# Mutating an antibody Fv against an AlpA family regulator

The target was an AlpA family phage regulatory protein from Acetobacter. Its modelled binding site combined an N-terminal loop with a central loop and strand and neighbouring helices.

Target sequence: MLKITPPPPSVGQFLTATEVTQRLKVGKSTLYRKIRNEGFPKPIQMGLRCARWSEEAISNWLEEQKGKVAA

Starting Fv: VH: EVQLVESGGGLVKPGGSLKLSCAASGFTFSRYLMSWVRQTPEKRLEWVATITSNGRETYYPDSVKGRFTISRDNAKNSLYLQMSSLRSEDTAMYYCARLNLKGYYGLNMDYWGQGTSVTVSS VL: EIVLTQSPALMAASPGEKVTITCSVSLSVDSDYFFWYQQKSETSPKPWIYGTSNLVSGVPVRFSGSGSGTSYSLTISSMEAEDAATYYCQQLQGLKYTFGGGTKLEIK

Predicted complex (target, then binder):
């Protein structure tokens, strides 16, 4: 599993779980814990086994986390 | 305050074309997905189009796919809807709407403009 | 395709009455992406309830939402004159939105 910040997504602003874990530098179990416990954005099901996250929602959540710490 | 102001509506004959605009202010427009929603004379609400914040992905219901094009210009804080091959059933008030990004429960339409009226009639 | 059917299409309630508006969905949907909007005469819709049961900031606590799967409802515990409006349910699945036909609620 990649733990580094990747180049920007090449095609879309709806990310796979792998792309999200790369963005956050966490594993998949930690990603789903953040959804359950930290209000991290829920994925949209785009079809069978096709969960996608809005890049816009992720970026907004990350900004909100900074506001909680900085404020 | 968040403001969305639609313009460009009017009377058009069937088969015609019209381009709607939506001017956004009071928020960082380039960070948000945006949608168009229309309300028919019978007061039914119908989703028409969605565009991602960078403008590269667009989504439409079958009823308008191939006839309508959503676009945006982030430098001008503007959203557009190009409508072509217009039909009488496209007669409606057209609203632009911002998609909520808050946390777990995002993607409802949290701000709507006042609308611009489109009438498709002979 | 997903169809939302609101019931009733039109109703009236006296001040203080409990009001329940229902929204039936043709296929089971995700309650986290089920929304309600309020629209008053001559204005655009306003977000009202999100994620089935969460009130938008500023919505009076007399409103509540519930449901899962194919059956959802909006309830006003005690009708007030300002609640007279049209209410629309909405769902999101696969980046496609669908609205209910609306329920016009009038004050008696």
């Amino acid at each position: 599993m990649l733990k580094i910040t990747p180049p920007p997504p090449s095609v879309g602003q709806f990310l796979t779980a792998t792309e999200v874990t790369q963005r956050l530098k966490v594993g998949k179990s930690t990603l789903y814990r953040k959804i359950r416990n930290e209000g991290f954005p829920k994925p949209i099901q785009m079809g069978l086994r096709c969960a996608r996250w809005s890049e816009e929602a992720i970026s907004n959540w990350l900004e909100e986390q900074k506001g909680k710490v900085a404020a | 305050e968040v403001q969305l102001v639609e313009s460009g509506g009017g009377l058009v004959k069937p088969g015609g074309s019209l381009k709607l605009s939506c001017a956004a202010s009071g928020f960082t427009f380039s960070r948000y997905l945006m949608s168009w929603v229309r309300q028919t004379p019978e007061k039914r609400l119908e989703w028409v189009a969605t565009i991602t914040s960078n403008g590269r992905e667009t989504y439409y219901p079958d009823s308008v796919k191939g006839r309508f094009t959503i676009s945006r210009d982030n430098a001008k804080n503007s959203l557009y809807l190009q409508m072509s091959s217009l039909r009488s059933e496209d007669t409606a008030m057209y609203y632009c709407a911002r998609l909520n990004l808050k946390g777990y429960y995002g993607l409802n339409m949290d701000y709507w403009g006042q609308g611009t009226s489109v009438t498709v009639s002979s | 395709e997903i169809v939302l059917t609101q019931s009733p299409a039109l109703m009236a309630a006296s001040p203080g009455e409990k009001v329940t508006i229902t929204c039936s969905v043709s296929l089971s949907v995700d309650s986290d992406y089920f929304f309600w909007y309020q629209q008053k005469s001559e204005t655009s819709p306003k977000p009202w309830i999100y994620g089935t049961s969460n009130l938008v900031s500023g919505v009076p606590v007399r409103f509540s939402g519930s449901g899962s799967g194919t059956s959802y409802s909006l309830t006003i515990s005690s009708m007030e004159a300002e609640d007279a409006a049209t209410y629309y349910c909405q769902q999101l699945q696969g980046l496609k939105y669908t609205f209910g036909g609306g329920t016009k609620l009038e004050i008696k």

Binder residues carry H: for the heavy chain or L: for the light chain, target residues have no prefix, and numbering is sequential along each chain. All structures and effects came from computational prediction, and none was confirmed by experiment.

## Step 1: L to F at position H:107

H:L107, in CDR-H3, rested against I44. With phenylalanine, the Fv was predicted to bind more tightly and became the parent sequence. The ring retained I44 and reached S54, probably covering the surface more fully, although H:L33 lost contact with F14.

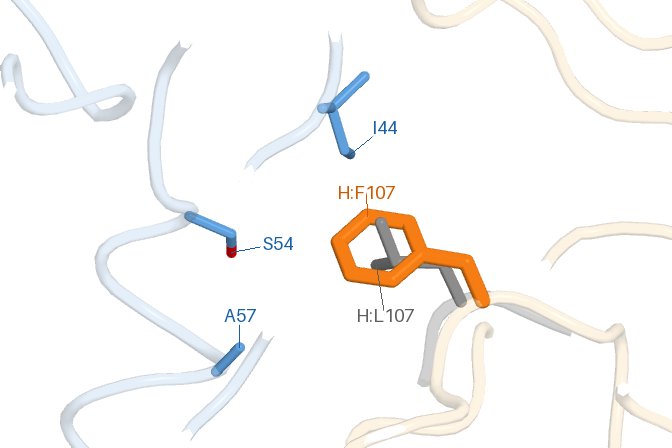
L to F at position H:107 near I44, S54 and A57, with the old side chain gray, the new one orange and target residues blue. The close-ups each come from a single predicted structure, whose polar contacts are dashed; some don't hold up in repeat predictions, and the text doesn't count them.

## Step 2: T to K at position H:52

H:T52, in CDR-H2, lay against Q13. Lysine was predicted to be deleterious and was dropped. It added an F14 contact and a salt bridge to E56, but L:L95 separated from M46. The cost of accommodating a long, charged side chain may have outweighed the new pairing.

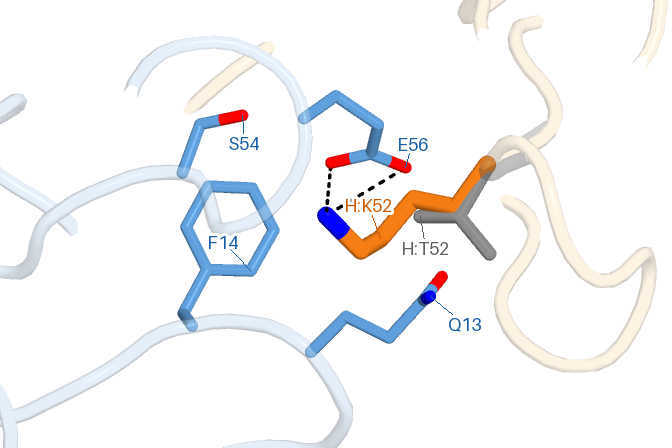
T to K at position H:52, with Q13, F14 and E56.

## Step 3: E to W at position H:57 and D to W at position L:30

H:E57 touched G12 and hydrogen-bonded to the Q13 backbone, while L:D30, in CDR-L1, formed a salt bridge with K42. Predicted affinity was far lower with both tryptophans, so the parent sequence stood. H:W57 met S10 and G12, and L:W30 met Q45. This packing apparently could not replace the lost polar bonds, though neither mutation was tested alone.

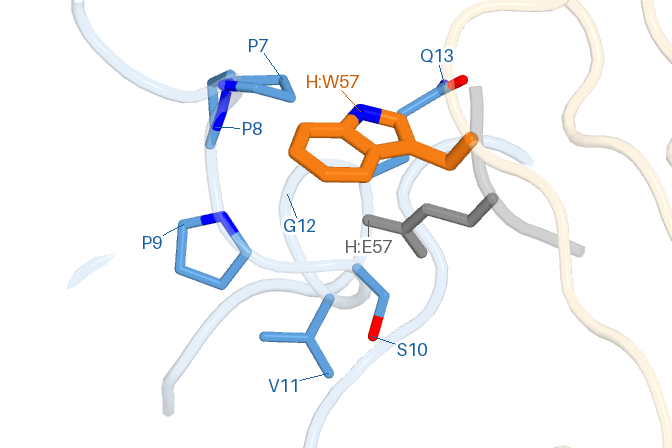
E to W at position H:57, beside the target segment from P7 to Q13.

## Step 4: F to I at position H:107

H:F107 spanned I44 and S54. The isoleucine variant was expected to be a much weaker binder and was discarded. Like leucine, isoleucine reached only I44, suggesting that the ring's size and shape mattered beyond hydrophobicity.

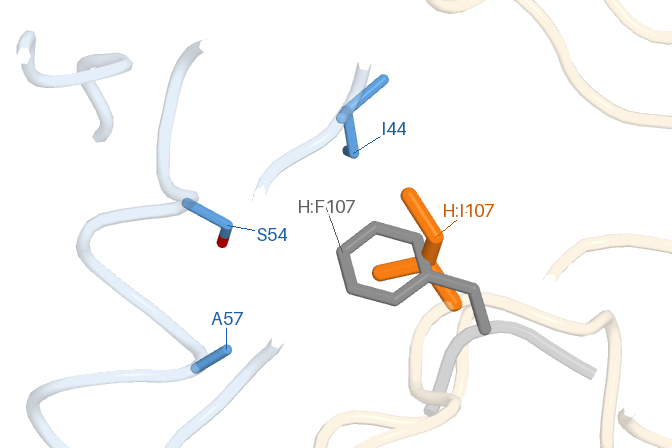
F to I at position H:107, with I44, S54 and A57.

## Step 5: R to P at position H:31

H:R31, in CDR-H1, only grazed E56 and E63. Proline was expected to hurt and was not kept. It remained marginally in contact with E56 alone. Removing a positive charge near these glutamates, or constraining the loop, may have been responsible.

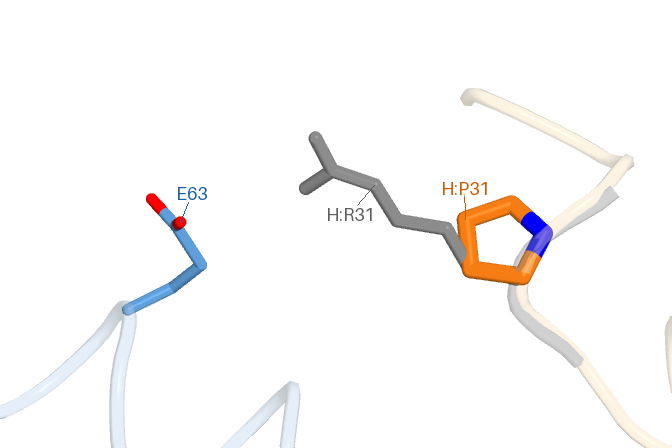
R to P at position H:31, near E63.

## Step 6: N to L at position H:54

H:N54, in CDR-H2, packed against Q13 and hydrogen-bonded to it. Leucine was predicted to be beneficial and entered the parent sequence. It still lay against Q13, with a hydrogen bond through its own backbone, so the amide side chain seemed dispensable. H:L33 and H:T52 gained contact with F14, and H:R56 with Q13, suggesting a better-seated loop.

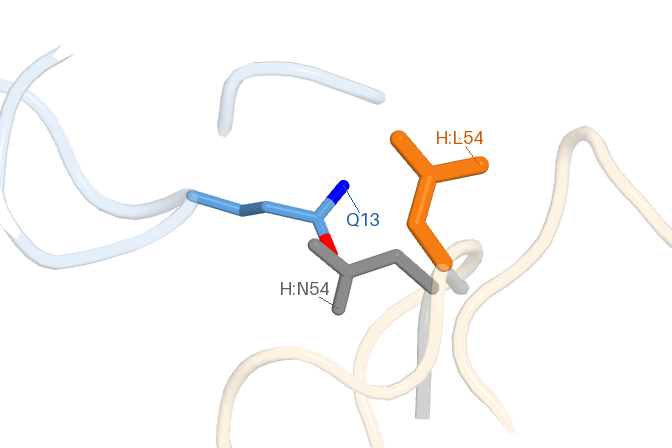
N to L at position H:54, beside Q13.

## Step 7: Y to H at position H:104

H:Y104, in CDR-H3, leaned on I35 and K42 and shared a backbone hydrogen bond with G39. Histidine was predicted to be neutral, and tyrosine stayed. The smaller ring preserved that packing and bonded to the F40 backbone, perhaps offsetting the loss of L:Y33 packing against K42 and I44.

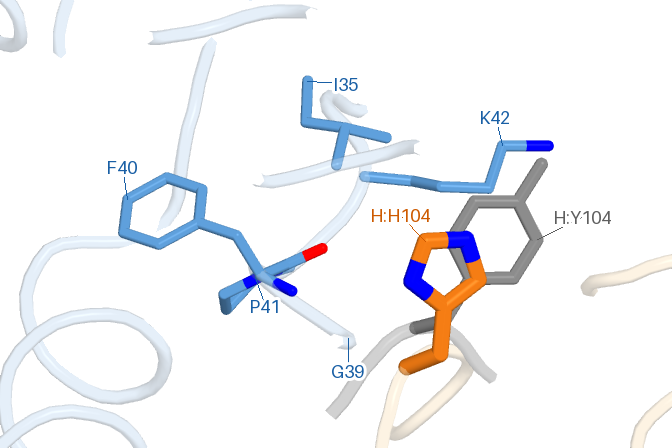
Y to H at position H:104, with I35, G39, F40 and K42.

## Step 8: L to V at position H:101 and Y to R at position L:33

H:L101 contacted E56 and N60, with its backbone bonded to N60. L:Y33 lay against K42 and I44 and bonded to the K42 backbone. The double mutant was expected to be a stronger binder, and both mutations were carried forward.

H:V101 added A57 to its packing but lost the hydrogen bond. L:R33 gave up the ring's packing and bonded to the backbones of K42 and P43, while H:Y104 gained a backbone bond with K42. Arginine suits exposed carbonyls, and valine may have fitted the helix more closely, but their contributions could not be separated.

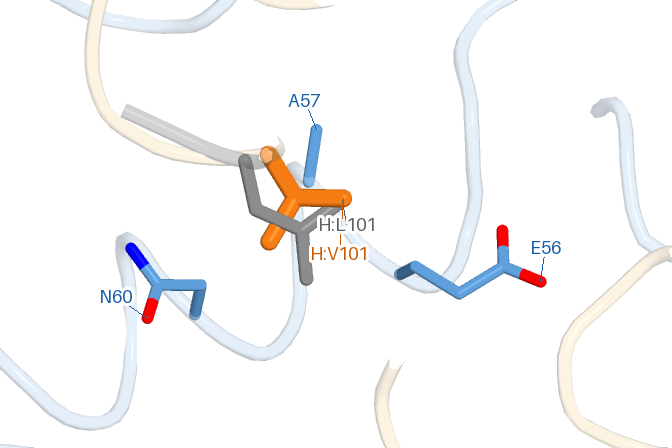
L to V at position H:101, with E56, A57 and N60.

## Step 9: D to W at position L:32

L:D32, in CDR-L1, sat against K42 and formed a salt bridge with it. With tryptophan, the Fv was predicted to bind more weakly, so aspartate remained. The ring still touched K42, but the salt bridges from both L:D32 and L:D30 disappeared, pointing to a need for negative charge here.

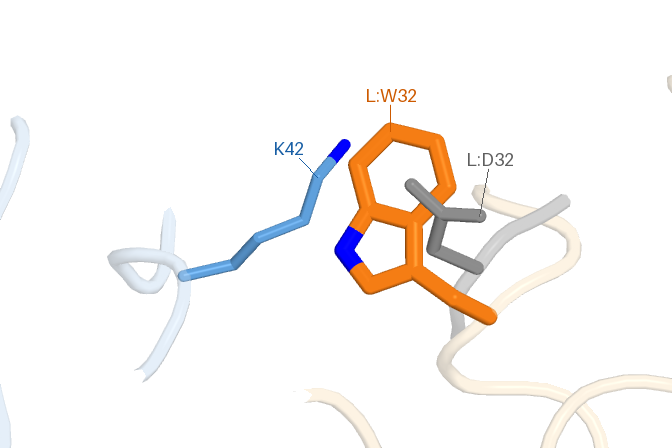
D to W at position L:32, beside K42.

## Step 10: G to Y at position H:55 and Y to L at position H:104

H:G55 skimmed Q13, whereas H:Y104 contacted I35, G39 and K42 and made backbone bonds with G39 and K42. Together the mutations were expected to hurt, and neither was retained. H:Y55 engaged P8 and Q13, but H:S53 lost its Q13 bond. H:L104 kept the packing without the G39 bond. Either disturbance could have contributed.

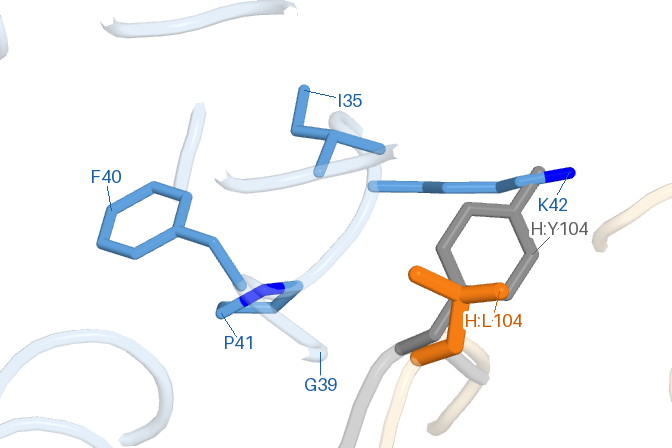
Y to L at position H:104, with I35, G39 and K42.

## Step 11: T to G at position H:28 and S to Q at position H:53

H:T28 scarcely reached A71, while H:S53, in CDR-H2, hydrogen-bonded to Q13 and E56. The pair was predicted to be strongly deleterious and was rejected. H:G28 made no lasting contact. H:Q53 touched Q13 and bonded to S54, but lacked serine's original bonds. That disruption was a plausible cause, although glycine may also have loosened CDR-H1.

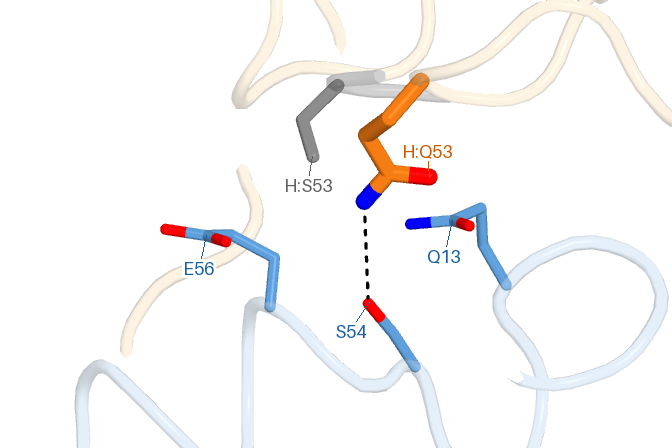
S to Q at position H:53, with Q13, S54 and E56.

## Step 12: G to R at position H:26

H:G26, in CDR-H1, brushed A71. Predicted affinity was essentially unchanged with arginine, and the parent sequence was retained. The new side chain found no stable partner, consistent with a peripheral position.

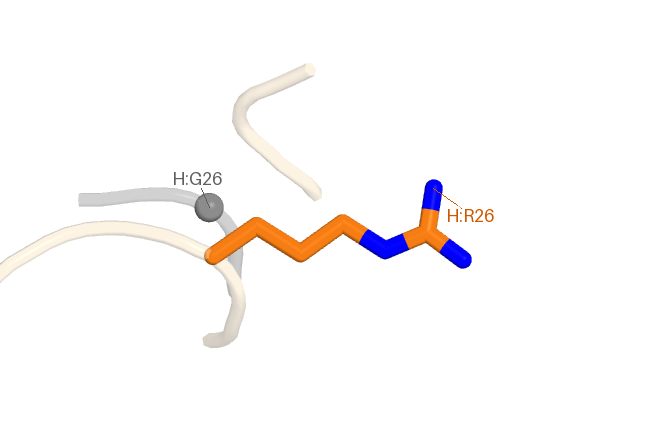
G to R at position H:26, with no target residue near enough to be drawn.

## Step 13: K to G at position H:102 and R to K at position L:33

H:K102 lightly touched N60 and E64, and L:R33 bonded to the K42 and P43 backbones. This variant was predicted to bind far more weakly and was set aside. H:G102 only grazed N60, while L:K33 merely brushed K42 and I44. H:Y104 also lost its G39 bond. Lysine probably could not reproduce arginine's bonding geometry, but a more flexible, less positive CDR-H3 might also have mattered.

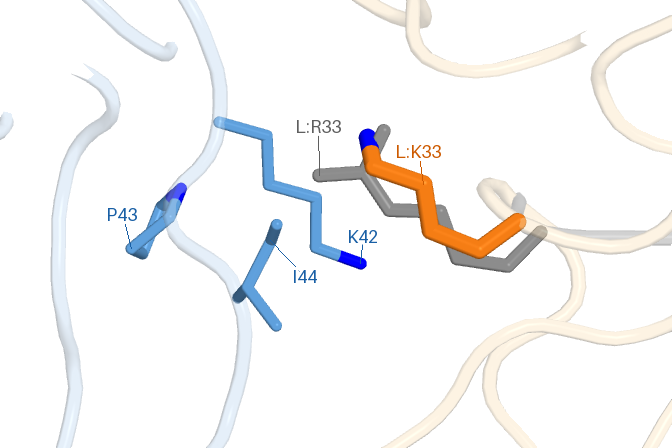
R to K at position L:33, with K42, P43 and I44.

## Step 14: Y to E at position H:59

H:Y59, in CDR-H2, rested on F14. Glutamate was predicted to be neutral and was not adopted. It had no persistent target contact, and H:L33 also parted from F14. The contacts did not explain why these losses were tolerated.

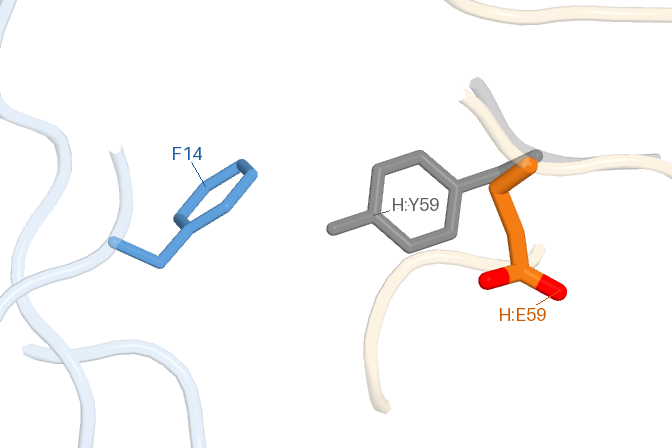
Y to E at position H:59, near F14.

## Step 15: D to L at position L:32

In the parent sequence, L:D32 still paired with K42. Predicted affinity was lower with leucine, which was discarded. Like tryptophan, it touched K42 while the salt bridges, including that of L:D30, vanished. The shared result implicated lost charge more than bulk.

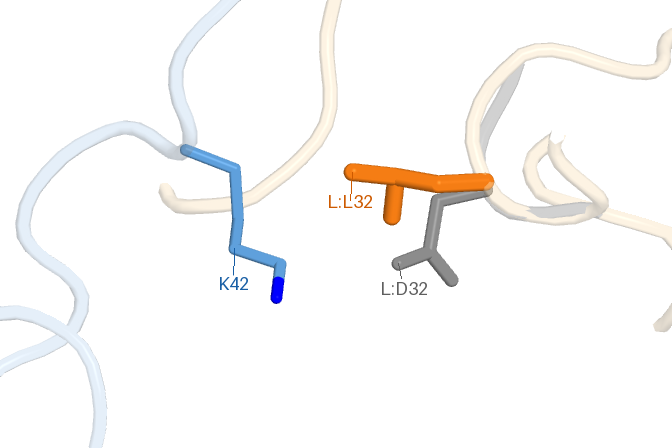
D to L at position L:32, beside K42.

## Step 16: S to H at position H:53

H:S53 linked Q13 and E56 through hydrogen bonds. Histidine was expected to hurt, so serine stayed. The ring bonded to Q13 and touched E55 and E56, but the hydrogen bonding to E56 was gone. Although H:R31 gained a salt bridge to E56, H:L33 and H:V101 lost contact with that residue, suggesting that the larger side chain unsettled its surroundings.

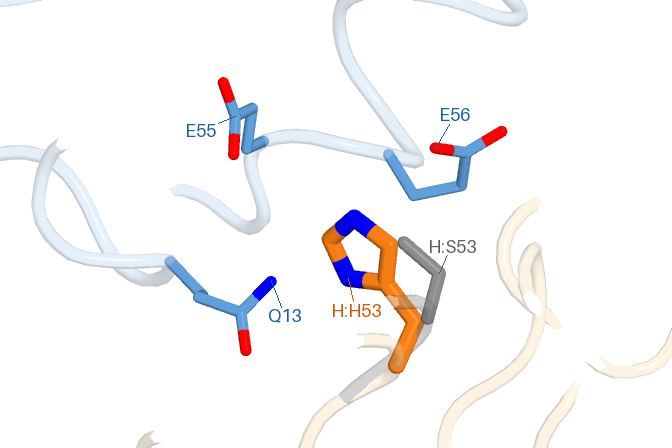
S to H at position H:53, with Q13, E55 and E56.

## The resulting design

The best design emerged at step 8. It combined L to F at position H:107, N to L at position H:54, L to V at position H:101 and Y to R at position L:33. Its predicted affinity was far higher than that of the starting Fv, and its interface was modelled with confidence.

Final Fv: VH: EVQLVESGGGLVKPGGSLKLSCAASGFTFSRYLMSWVRQTPEKRLEWVATITSLGRETYYPDSVKGRFTISRDNAKNSLYLQMSSLRSEDTAMYYCARLNVKGYYGFNMDYWGQGTSVTVSS VL: EIVLTQSPALMAASPGEKVTITCSVSLSVDSDRFFWYQQKSETSPKPWIYGTSNLVSGVPVRFSGSGSGTSYSLTISSMEAEDAATYYCQQLQGLKYTFGGGTKLEIK

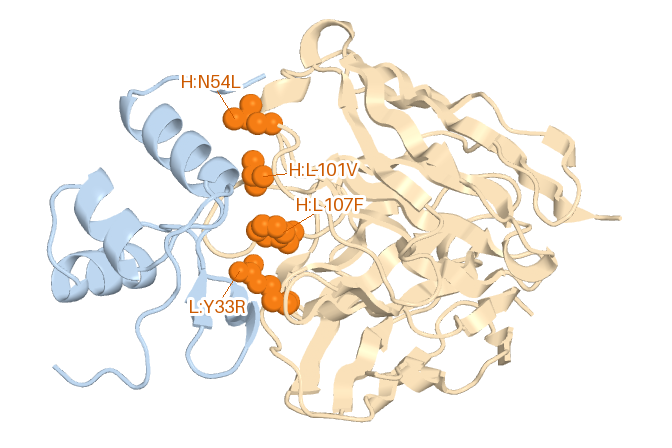
The final complex, with the target pale blue, the binder pale orange and the mutated side chains as orange spheres.

## What the predictions favoured

Around Q13 and E56, the predictions favoured small hydroxyl side chains at H:52 and H:53, with leucine at H:54. Over I44 and S54, they preferred an aromatic ring at H:107. The K42 region was best matched by acidic residues at L:32 and probably L:30, with either tyrosine or histidine at H:104. Arginine at L:33, bonding to the target backbone, and valine at H:101, against the helix, were favoured as a pair.

The substitutions at H:26 and H:59 made little predicted difference. The predictions argued against larger side chains at H:52 or H:53, aliphatic residues at H:107, proline at H:31, and exchanging the salt bridges to K42 for hydrophobic packing.